# Designing a minibinder for a cupin domain

The target is a cupin type-2 domain-containing protein from Faecalibacillus intestinalis.

Target sequence: MFETEDEDLKYTLKWLVPNSQKNDMEPIIITLQPGGQYKEDKPHEGEEFGYVLTGSIFLHLGDKKNKVRKGESFYFKPRANHYISNPGKNEAKVVWVSTPPMF

Starting binder sequence: SEDDEFSLSVTLEIAMLVMELAKNDEDKLKRVFETIKKKGVKGVKIFDDDELGLLLIFPVNKKFLKKFKEAEKEVEKEEQ

Backbone model:
């Protein structure tokens, strides 16, 4: 399974579907260590969906910041800059899907 | 609680229902979520901003799935 990590942002990202960039959907699992975050993505067309497997995260969309807890999902159209962060003390793990592929 | 147990099948069904409705009729999706929230389901957050668009945060469990299906039927009746 293809994966990458970022030591500065403190995440590990695993692509769940090989060659998903030719598909409409790009599903990943991202693991955020305490204090970690994903890189900030610019606005794009499409939709994003996430499900929090463990821990909690904050979903940033434009200037809004919303906590999403274990067992909760989020859905949005990415019309503004967006990313997820983990300011907590425990690891957070999220299944995250983007249309189109943007990871 | 007992209703918070993770279920892959429930999660996938909710994801499919939400994304299909979002693709076909975003206004209806919003009304369905508003109806679910009125039914007292905890953890449902609905943000609809002119610049940011629709943001939904919701629990993924059997109770939510049941309420989603009930709300979808109620909203469809209102449109007839």
């Amino acid at each position: 399974m293809f994966e990458t990590e970022d030591e500065d942002l403190k995440y590990t990202l695993k692509w769940l579907v090989p060659n998903s960039q030719k598909n409409d959907m790009e599903p990943i699992i991202i693991t955020l260590q305490p204090g970690g975050q994903y890189k900030e993505d610019k606005p794009h067309e499409g939709e994003e969906f996430g499900y929090v497997l463990t821990g909690s995260i904050f979903l940033h969309l434009g200037d809004k910041k919303n906590k999403v807890r274990k067992g909760e999902s989020f859905y949005f159209k990415p019309r503004a800059n967006h990313y997820i962060s983990n300011p907590g003390k425990n690891e957070a793990k999220v299944v995250w899907v983007s249309t189109p592929p943007m990871f | 609680s007992e209703d918070d147990e993770f279920s892959l099948s429930v999660t996938l069904e909710i994801a499919m229902l939400v994304m299909e409705l979002a693709k076909n009729d975003e206004d209806k999706l919003k009304r369905v979520f508003e109806t679910i929230k009125k039914k007292g389901v905890k953890g449902v957050k609905i943000f609809d901003d002119d610049e940011l668009g629709l943001l939904l945060i919701f629990p993924v469990n059997k109770k939510f799935l049941k309420k989603f299906k009930e709300a979808e039927k109620e909203v469809e009746k209102e449109e007839q």

All structures and binding outcomes here are computed predictions, and none has been measured.

## The binder's first helix and second strand

Design 1. Is mutating the binder's Met19 to Trp expected to increase affinity?

Result: No change is expected, so the starting binder remains the parent, the best design so far. In the first helix, Met19 rests on target Phe49, whereas Trp reaches target Met25, Glu47 and Thr99. The larger side chain seems only to trade one patch for another.

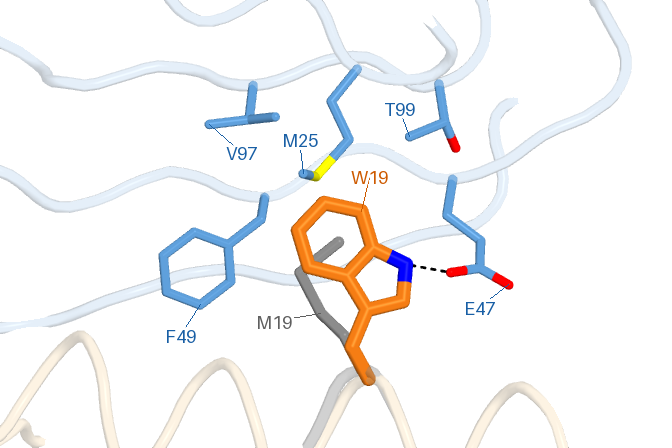
Met19 to Trp near target Met25, Glu47, Phe49 and Thr99, with the old side chain gray, the new one orange and target residues blue. The close-ups each come from a single predicted structure, whose polar contacts are dashed; the text goes by what most predictions agree on, which may be fewer bonds.

Design 2. With Leu52 to Trp and Leu56 to Val, should the binder keep, gain or lose binding?

Result: It is likely to keep it, and the parent stays. Both positions lie in the second strand. Trp52 retains target Lys64 and exchanges Leu61 for Ala80. Val56 preserves both the backbone hydrogen bond and the packing with target Tyr75.

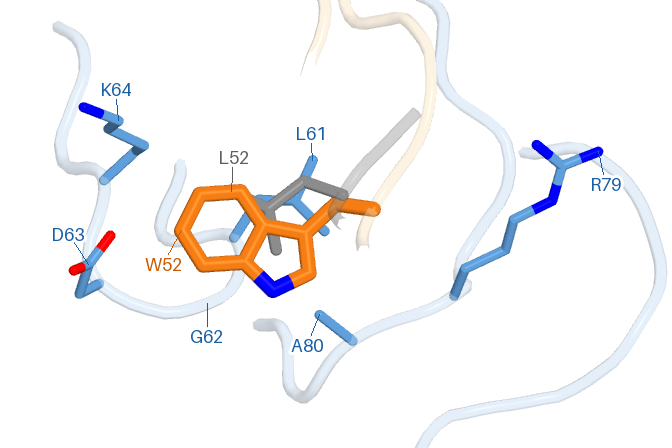
Leu52 to Trp near target Leu61, Lys64 and Ala80.

Design 3. What happens to binding with Gly43 to Ser and Leu56 to Thr?

Result: Predicted binding weakens, and the pair is dropped. Loop position 43 only grazes target Glu72 either way. Thr56 keeps the backbone bond to target Tyr75 but stops packing against it. Thr resembles Val in shape, so its polar hydroxyl may be the problem, though Ser43 could contribute.

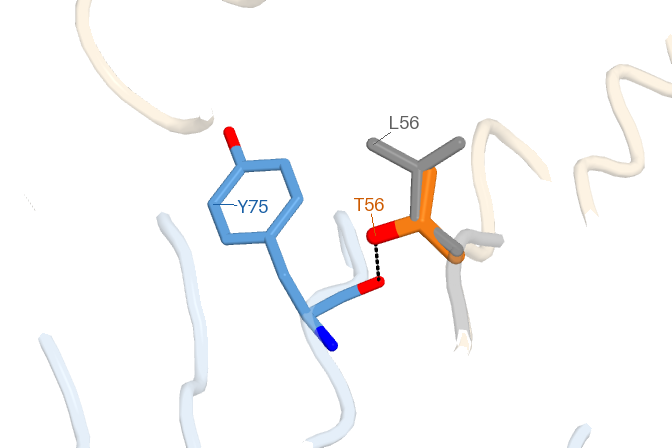
Leu56 to Thr beside target Tyr75.

Design 4. Does Phe58 to Leu sacrifice binding strength?

Result: Yes, predicted strength falls, so Phe stays. Leu keeps this strand position's backbone bond and packing with target Ser73 but loses target Phe49 and Phe74. The broad ring probably fills this aromatic surface better.

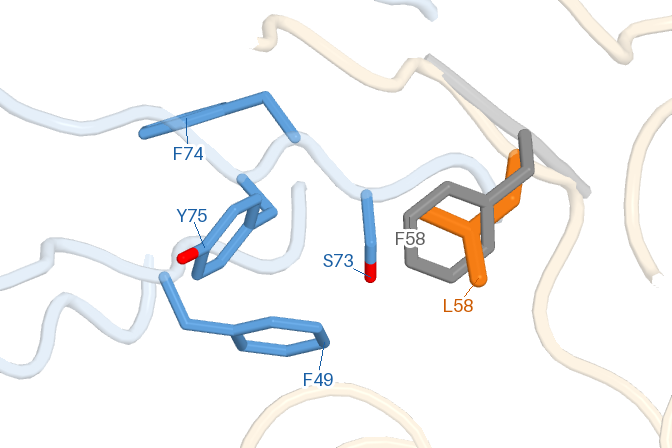
Phe58 to Leu near target Phe49, Ser73 and Phe74.

## The second strand and its surroundings

Design 5. True or false: Gly43 to Lys with Val60 to Phe strengthens binding.

Result: False; modelled binding is weaker, and neither is kept. Lys43 hardly meets target Glu72. In the loop after the strand, Phe60 adds target Phe49 to valine's contacts with Tyr51, Gly71 and Ser73, but binder Phe58 loses target Phe74. The added bulk may disturb neighbouring packing.

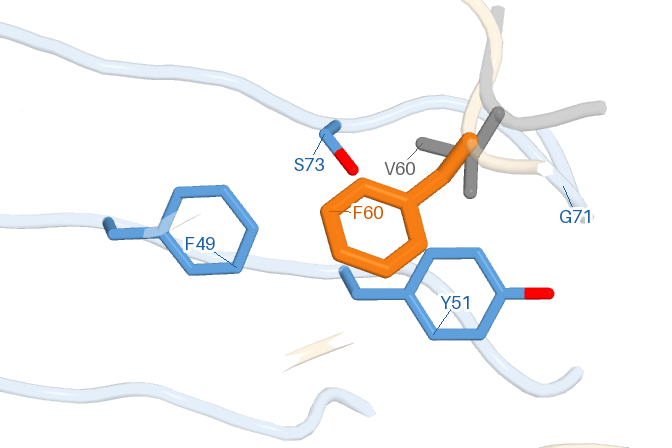
Val60 to Phe near target Phe49, Tyr51, Gly71 and Ser73.

Design 6. Would Glu26 to Gln with Ile57 to Leu strengthen the binder's grip?

Result: No, the predicted grip weakens, and the parent stays. Neutral Gln26, in the second helix, gives up the salt bridge to target Lys77. Leu57, in the strand, keeps target Asn66 but moves from Val68 to Phe74. Either mutation could be responsible.

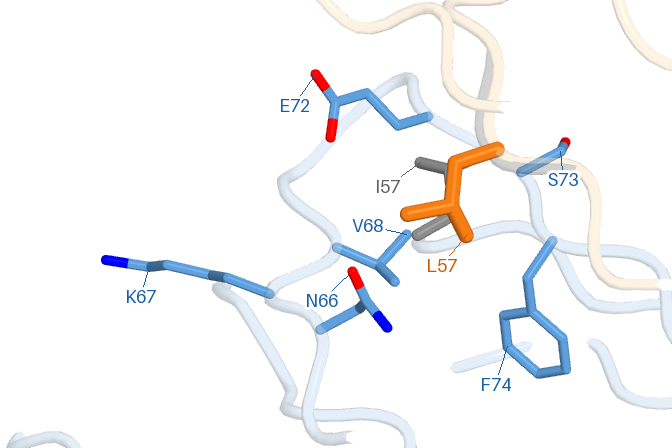
Ile57 to Leu near target Asn66, Val68 and Phe74.

Design 7. Are Ala22 to Met and Leu55 to Gln expected to increase affinity?

Result: No; a decrease is expected, and both are dropped. From the first helix, Met22 adds target Lys77 to its contact with Tyr75. Gln55 stays on target Phe76 and also reaches Leu59, while binder Phe58 loses target Phe74. Placing a polar amide among hydrophobic side chains may outweigh the added contacts.

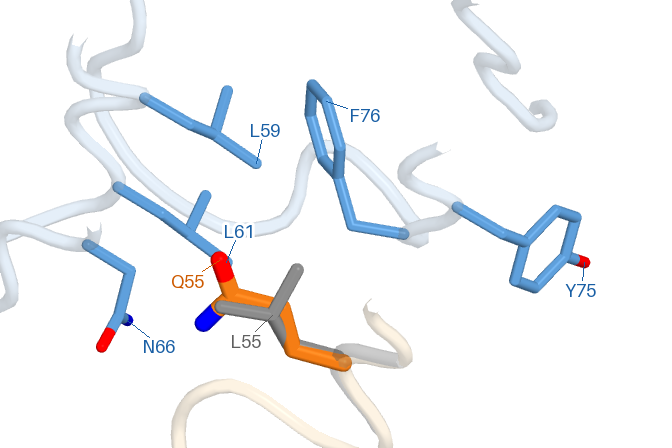
Leu55 to Gln near target Leu59 and Phe76.

Design 8. With Ile57 to Leu alone, should the binder keep, gain or lose binding?

Result: It is likely to lose binding, so Ile stays. The side chain again leaves target Val68 for Phe74. Isoleucine branches close to the backbone, which suits strands and may fit Val68 better. This mutation could explain design 6, leaving the value of the Glu26 salt bridge unsettled.

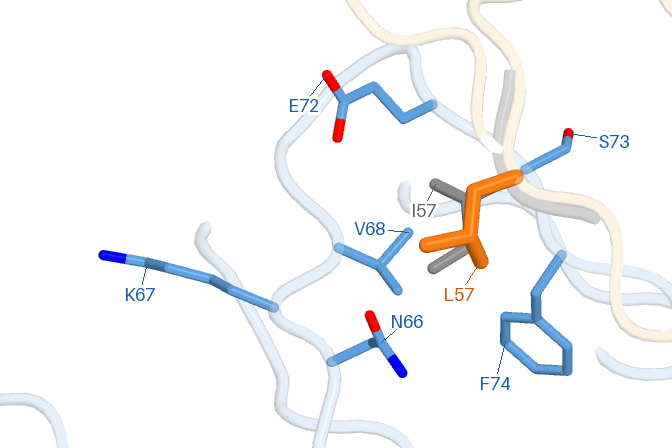
Ile57 to Leu, on its own, near target Asn66, Val68 and Phe74.

## Around the turn between the binder's strands

Design 9. What happens to binding with Asp49 to Thr and Leu54 to Ile?

Result: Predicted binding is roughly unchanged, and the parent stays. Asp49, in the first strand, only brushes target Lys64, and Thr makes no lasting contact. Leu and Ile at 54 both skim target Tyr75, Phe76 and Lys77, so there seems little to lose.

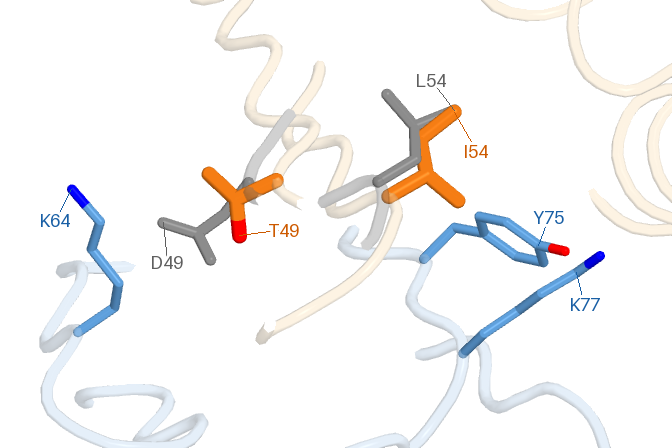
Asp49 to Thr and Leu54 to Ile near target Lys64, Tyr75 and Lys77.

Design 10. Do Glu51 to Lys and Leu52 to Asn sacrifice binding strength?

Result: No, predicted strength improves, and this becomes the parent. Glu51, in the turn, only grazes target Arg79, whereas Lys forms a salt bridge with target Asp63. Asn52 also hydrogen-bonds to Asp63, keeping target Leu61 but leaving Lys64. Binder Leu54 gains a backbone bond to target Lys77, although binder Thr11 and Val18 lose their packing. Polar partners appear to suit this acidic spot, but the credit cannot be divided between them.

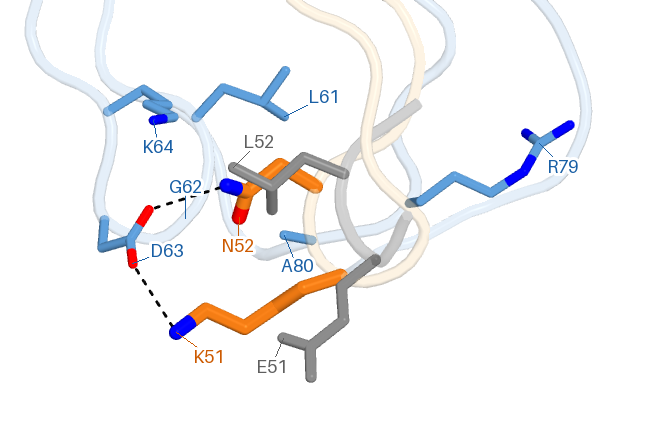
Glu51 to Lys and Leu52 to Asn near target Leu61, Asp63, Lys64 and Arg79.

## Around target Phe49, Tyr51 and Tyr75

Design 11. True or false: Phe47 to Leu with Val60 to Tyr strengthens binding.

Result: False; predicted binding is much weaker, and both are dropped. In the first strand, Leu47 keeps target Lys64 but loses Asn66. Tyr60 adds packing on target Phe49 and Ser73 and a hydrogen bond to Ser73, yet binder Phe6 and Ala15 lose target Tyr51 and Phe49, respectively. The ring may crowd the helix, and shrinking Phe47 may add to the cost.

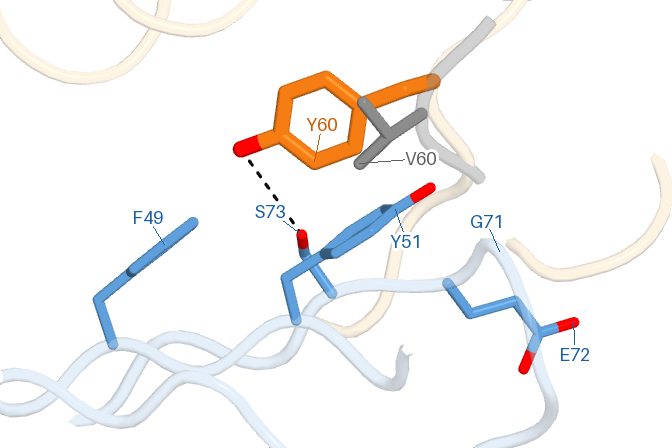
Val60 to Tyr near target Phe49, Tyr51 and Ser73.

Design 12. Would Ala22 to Val strengthen the binder's grip?

Result: No, modelled binding stays about where it was, so Ala remains. Either residue touches target Tyr75. Binder Met19 gains that ring while binder Ala15 loses target Phe49, shifts that may cancel.

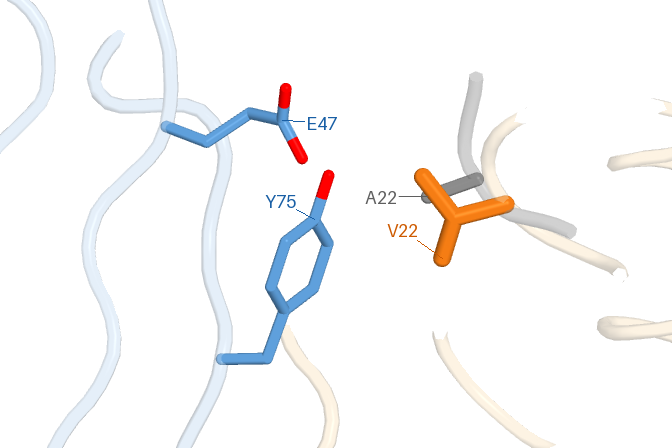
Ala22 to Val near target Glu47 and Tyr75.

Design 13. Are Leu54 to Asp and Val60 to Gln expected to increase affinity?

Result: No; a decrease is expected, and the parent stays. Asp54 gains a salt bridge to target Arg79, and Gln60 a hydrogen bond to target Ser73. However, binder Ala15, Ala22 and Asn52 lose their packing on target Phe49, Tyr75 and Leu61, respectively. The new polar bonds apparently fail to compensate.

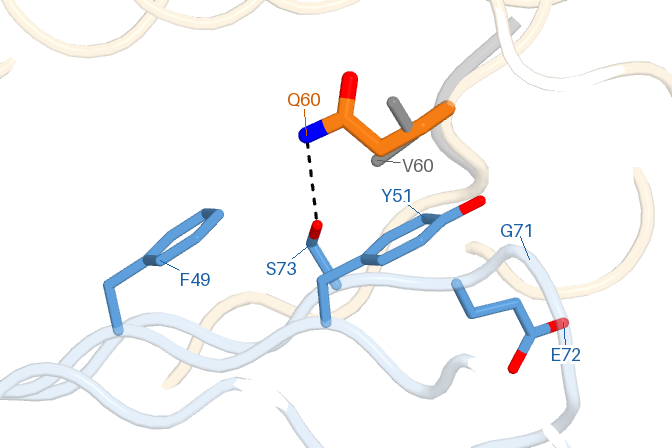
Val60 to Gln near target Tyr51, Gly71 and Ser73.

Design 14. With Thr11 to Ala and Val18 to Ile, should the binder keep, gain or lose binding?

Result: It is likely to gain binding, and this becomes the parent. Neither helix position had a stable contact in the previous parent. Now Ala11 sits on target Tyr51, Ile18 reaches target Tyr75 and binder Leu8 meets target Val95, though binder Phe6 and Ala22 lose their packing. Small, helix-favouring Ala and longer Ile may together seat the helix better.

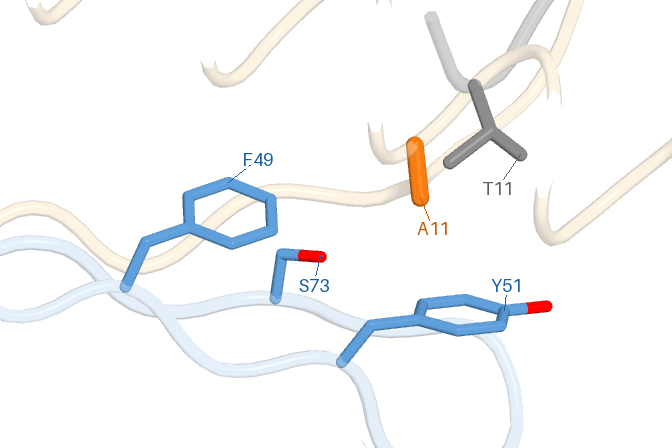
Thr11 to Ala near target Phe49, Tyr51 and Ser73.

Design 15. What happens to binding with Ala15 to Gln?

Result: Predicted binding improves, making this the parent. Gln keeps alanine's contact with target Phe49 and adds hydrogen bonds to target Ser73 and the backbone of Phe74. Binder Leu12 also gains target Phe49, and binder Asn52 a backbone bond to target Arg79. Gln seems long enough to reach polar partners without giving up packing.

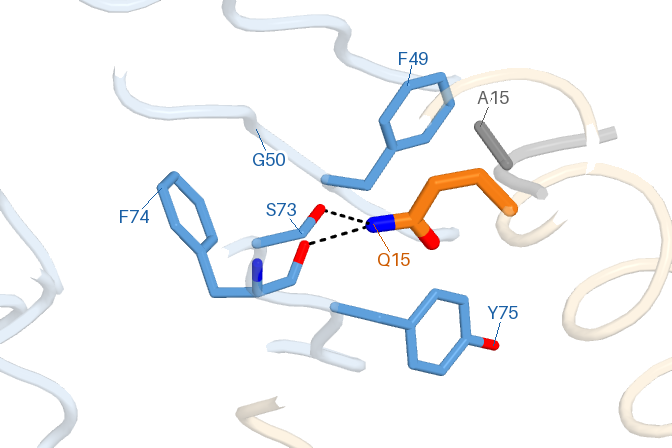
Ala15 to Gln near target Phe49, Ser73 and Phe74.

## The helix and strand together

Design 16. Do Gln15 to Ala and Asn52 to Lys sacrifice binding strength?

Result: Yes, predicted strength falls sharply, and both are dropped. Ala15 undoes the previous gain, removing the hydrogen bonds to target Ser73 and Phe74. Lys52 forms a salt bridge with target Asp63 and touches Ala80, but loses asparagine's packing on Leu61 and Lys64 and its bonds to the Asp63 and Arg79 backbones. Binder Lys51 loses its own bridge, suggesting that the lysines compete for Asp63.

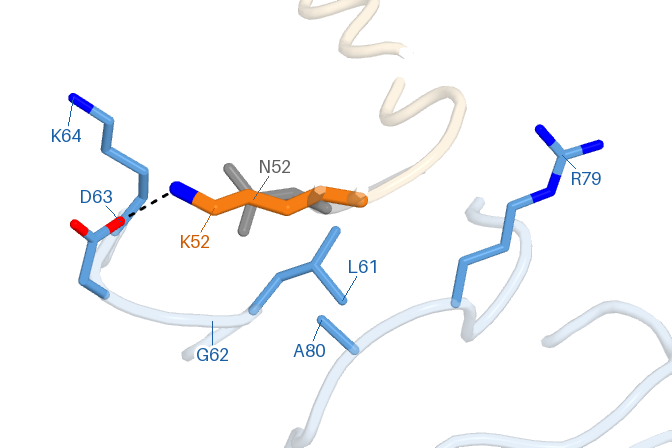
Asn52 to Lys near target Leu61, Asp63, Arg79 and Ala80.

Design 17. True or false: Ile18 to Val with Leu56 to Phe strengthens binding.

Result: False; predicted binding is essentially unchanged, and the parent stays. Both new side chains still lie against target Tyr75, and Phe56 keeps the backbone bond. This ring appears to accept hydrophobic partners of different sizes.

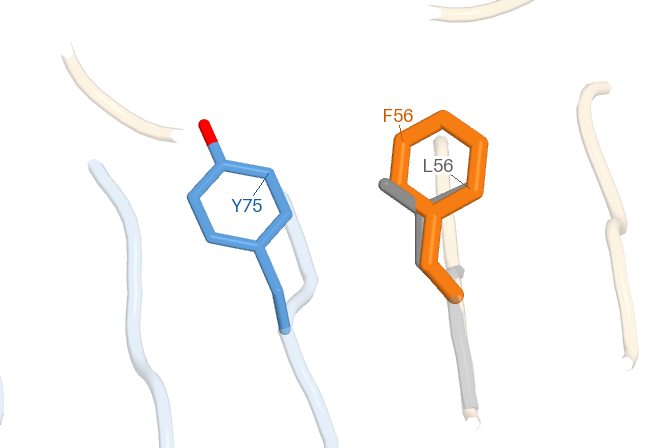
Leu56 to Phe beside target Tyr75.

## What this target wants

The best binder is design 15, which has a confidently modelled interface and is predicted to bind far better than the start. It carries Thr11 to Ala, Ala15 to Gln, Val18 to Ile, Glu51 to Lys and Leu52 to Asn.

Final binder sequence: SEDDEFSLSVALEIQMLIMELAKNDEDKLKRVFETIKKKGVKGVKIFDDDKNGLLLIFPVNKKFLKKFKEAEKEVEKEEQ

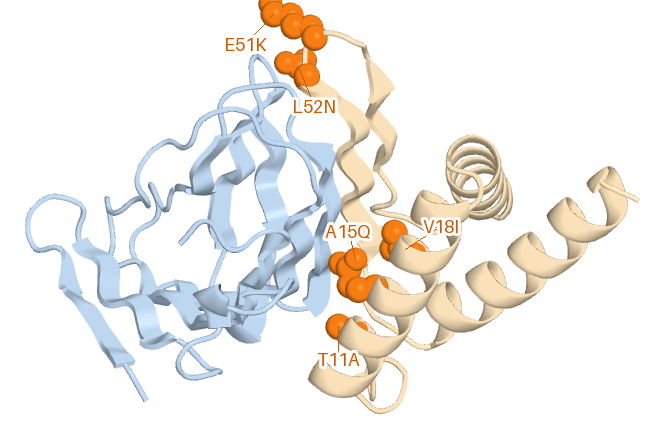
The final complex, with the target pale blue, the binder pale orange and side chains that differ from the start as orange spheres.

The predictions favour a binder strand that pairs with the target's backbone, through binder positions 54, 56, 58 and 60 and target Lys77, Tyr75, Ser73 and Gly71. Along it, they favour hydrophobic side chains at 55 and 56, Ile at 57, Phe at 58 and compact Val at 60.

In the binder's helix, they favour nonpolar packing on target Phe49, Tyr51 and Tyr75, including Ala11 and Ile or Val at 18, with Gln15 hydrogen-bonding to target Ser73 and Phe74. At the turn, they favour binder Lys51 and Asn52 together against target Asp63.

They disfavour Leu at binder position 57 or 58. Tested only alongside other mutations, larger residues at 60, polar ones at 55 or 56, Asp54, Leu47 and a second lysine at 52 also look best avoided. Added contacts often bring no predicted gain when existing packing is lost.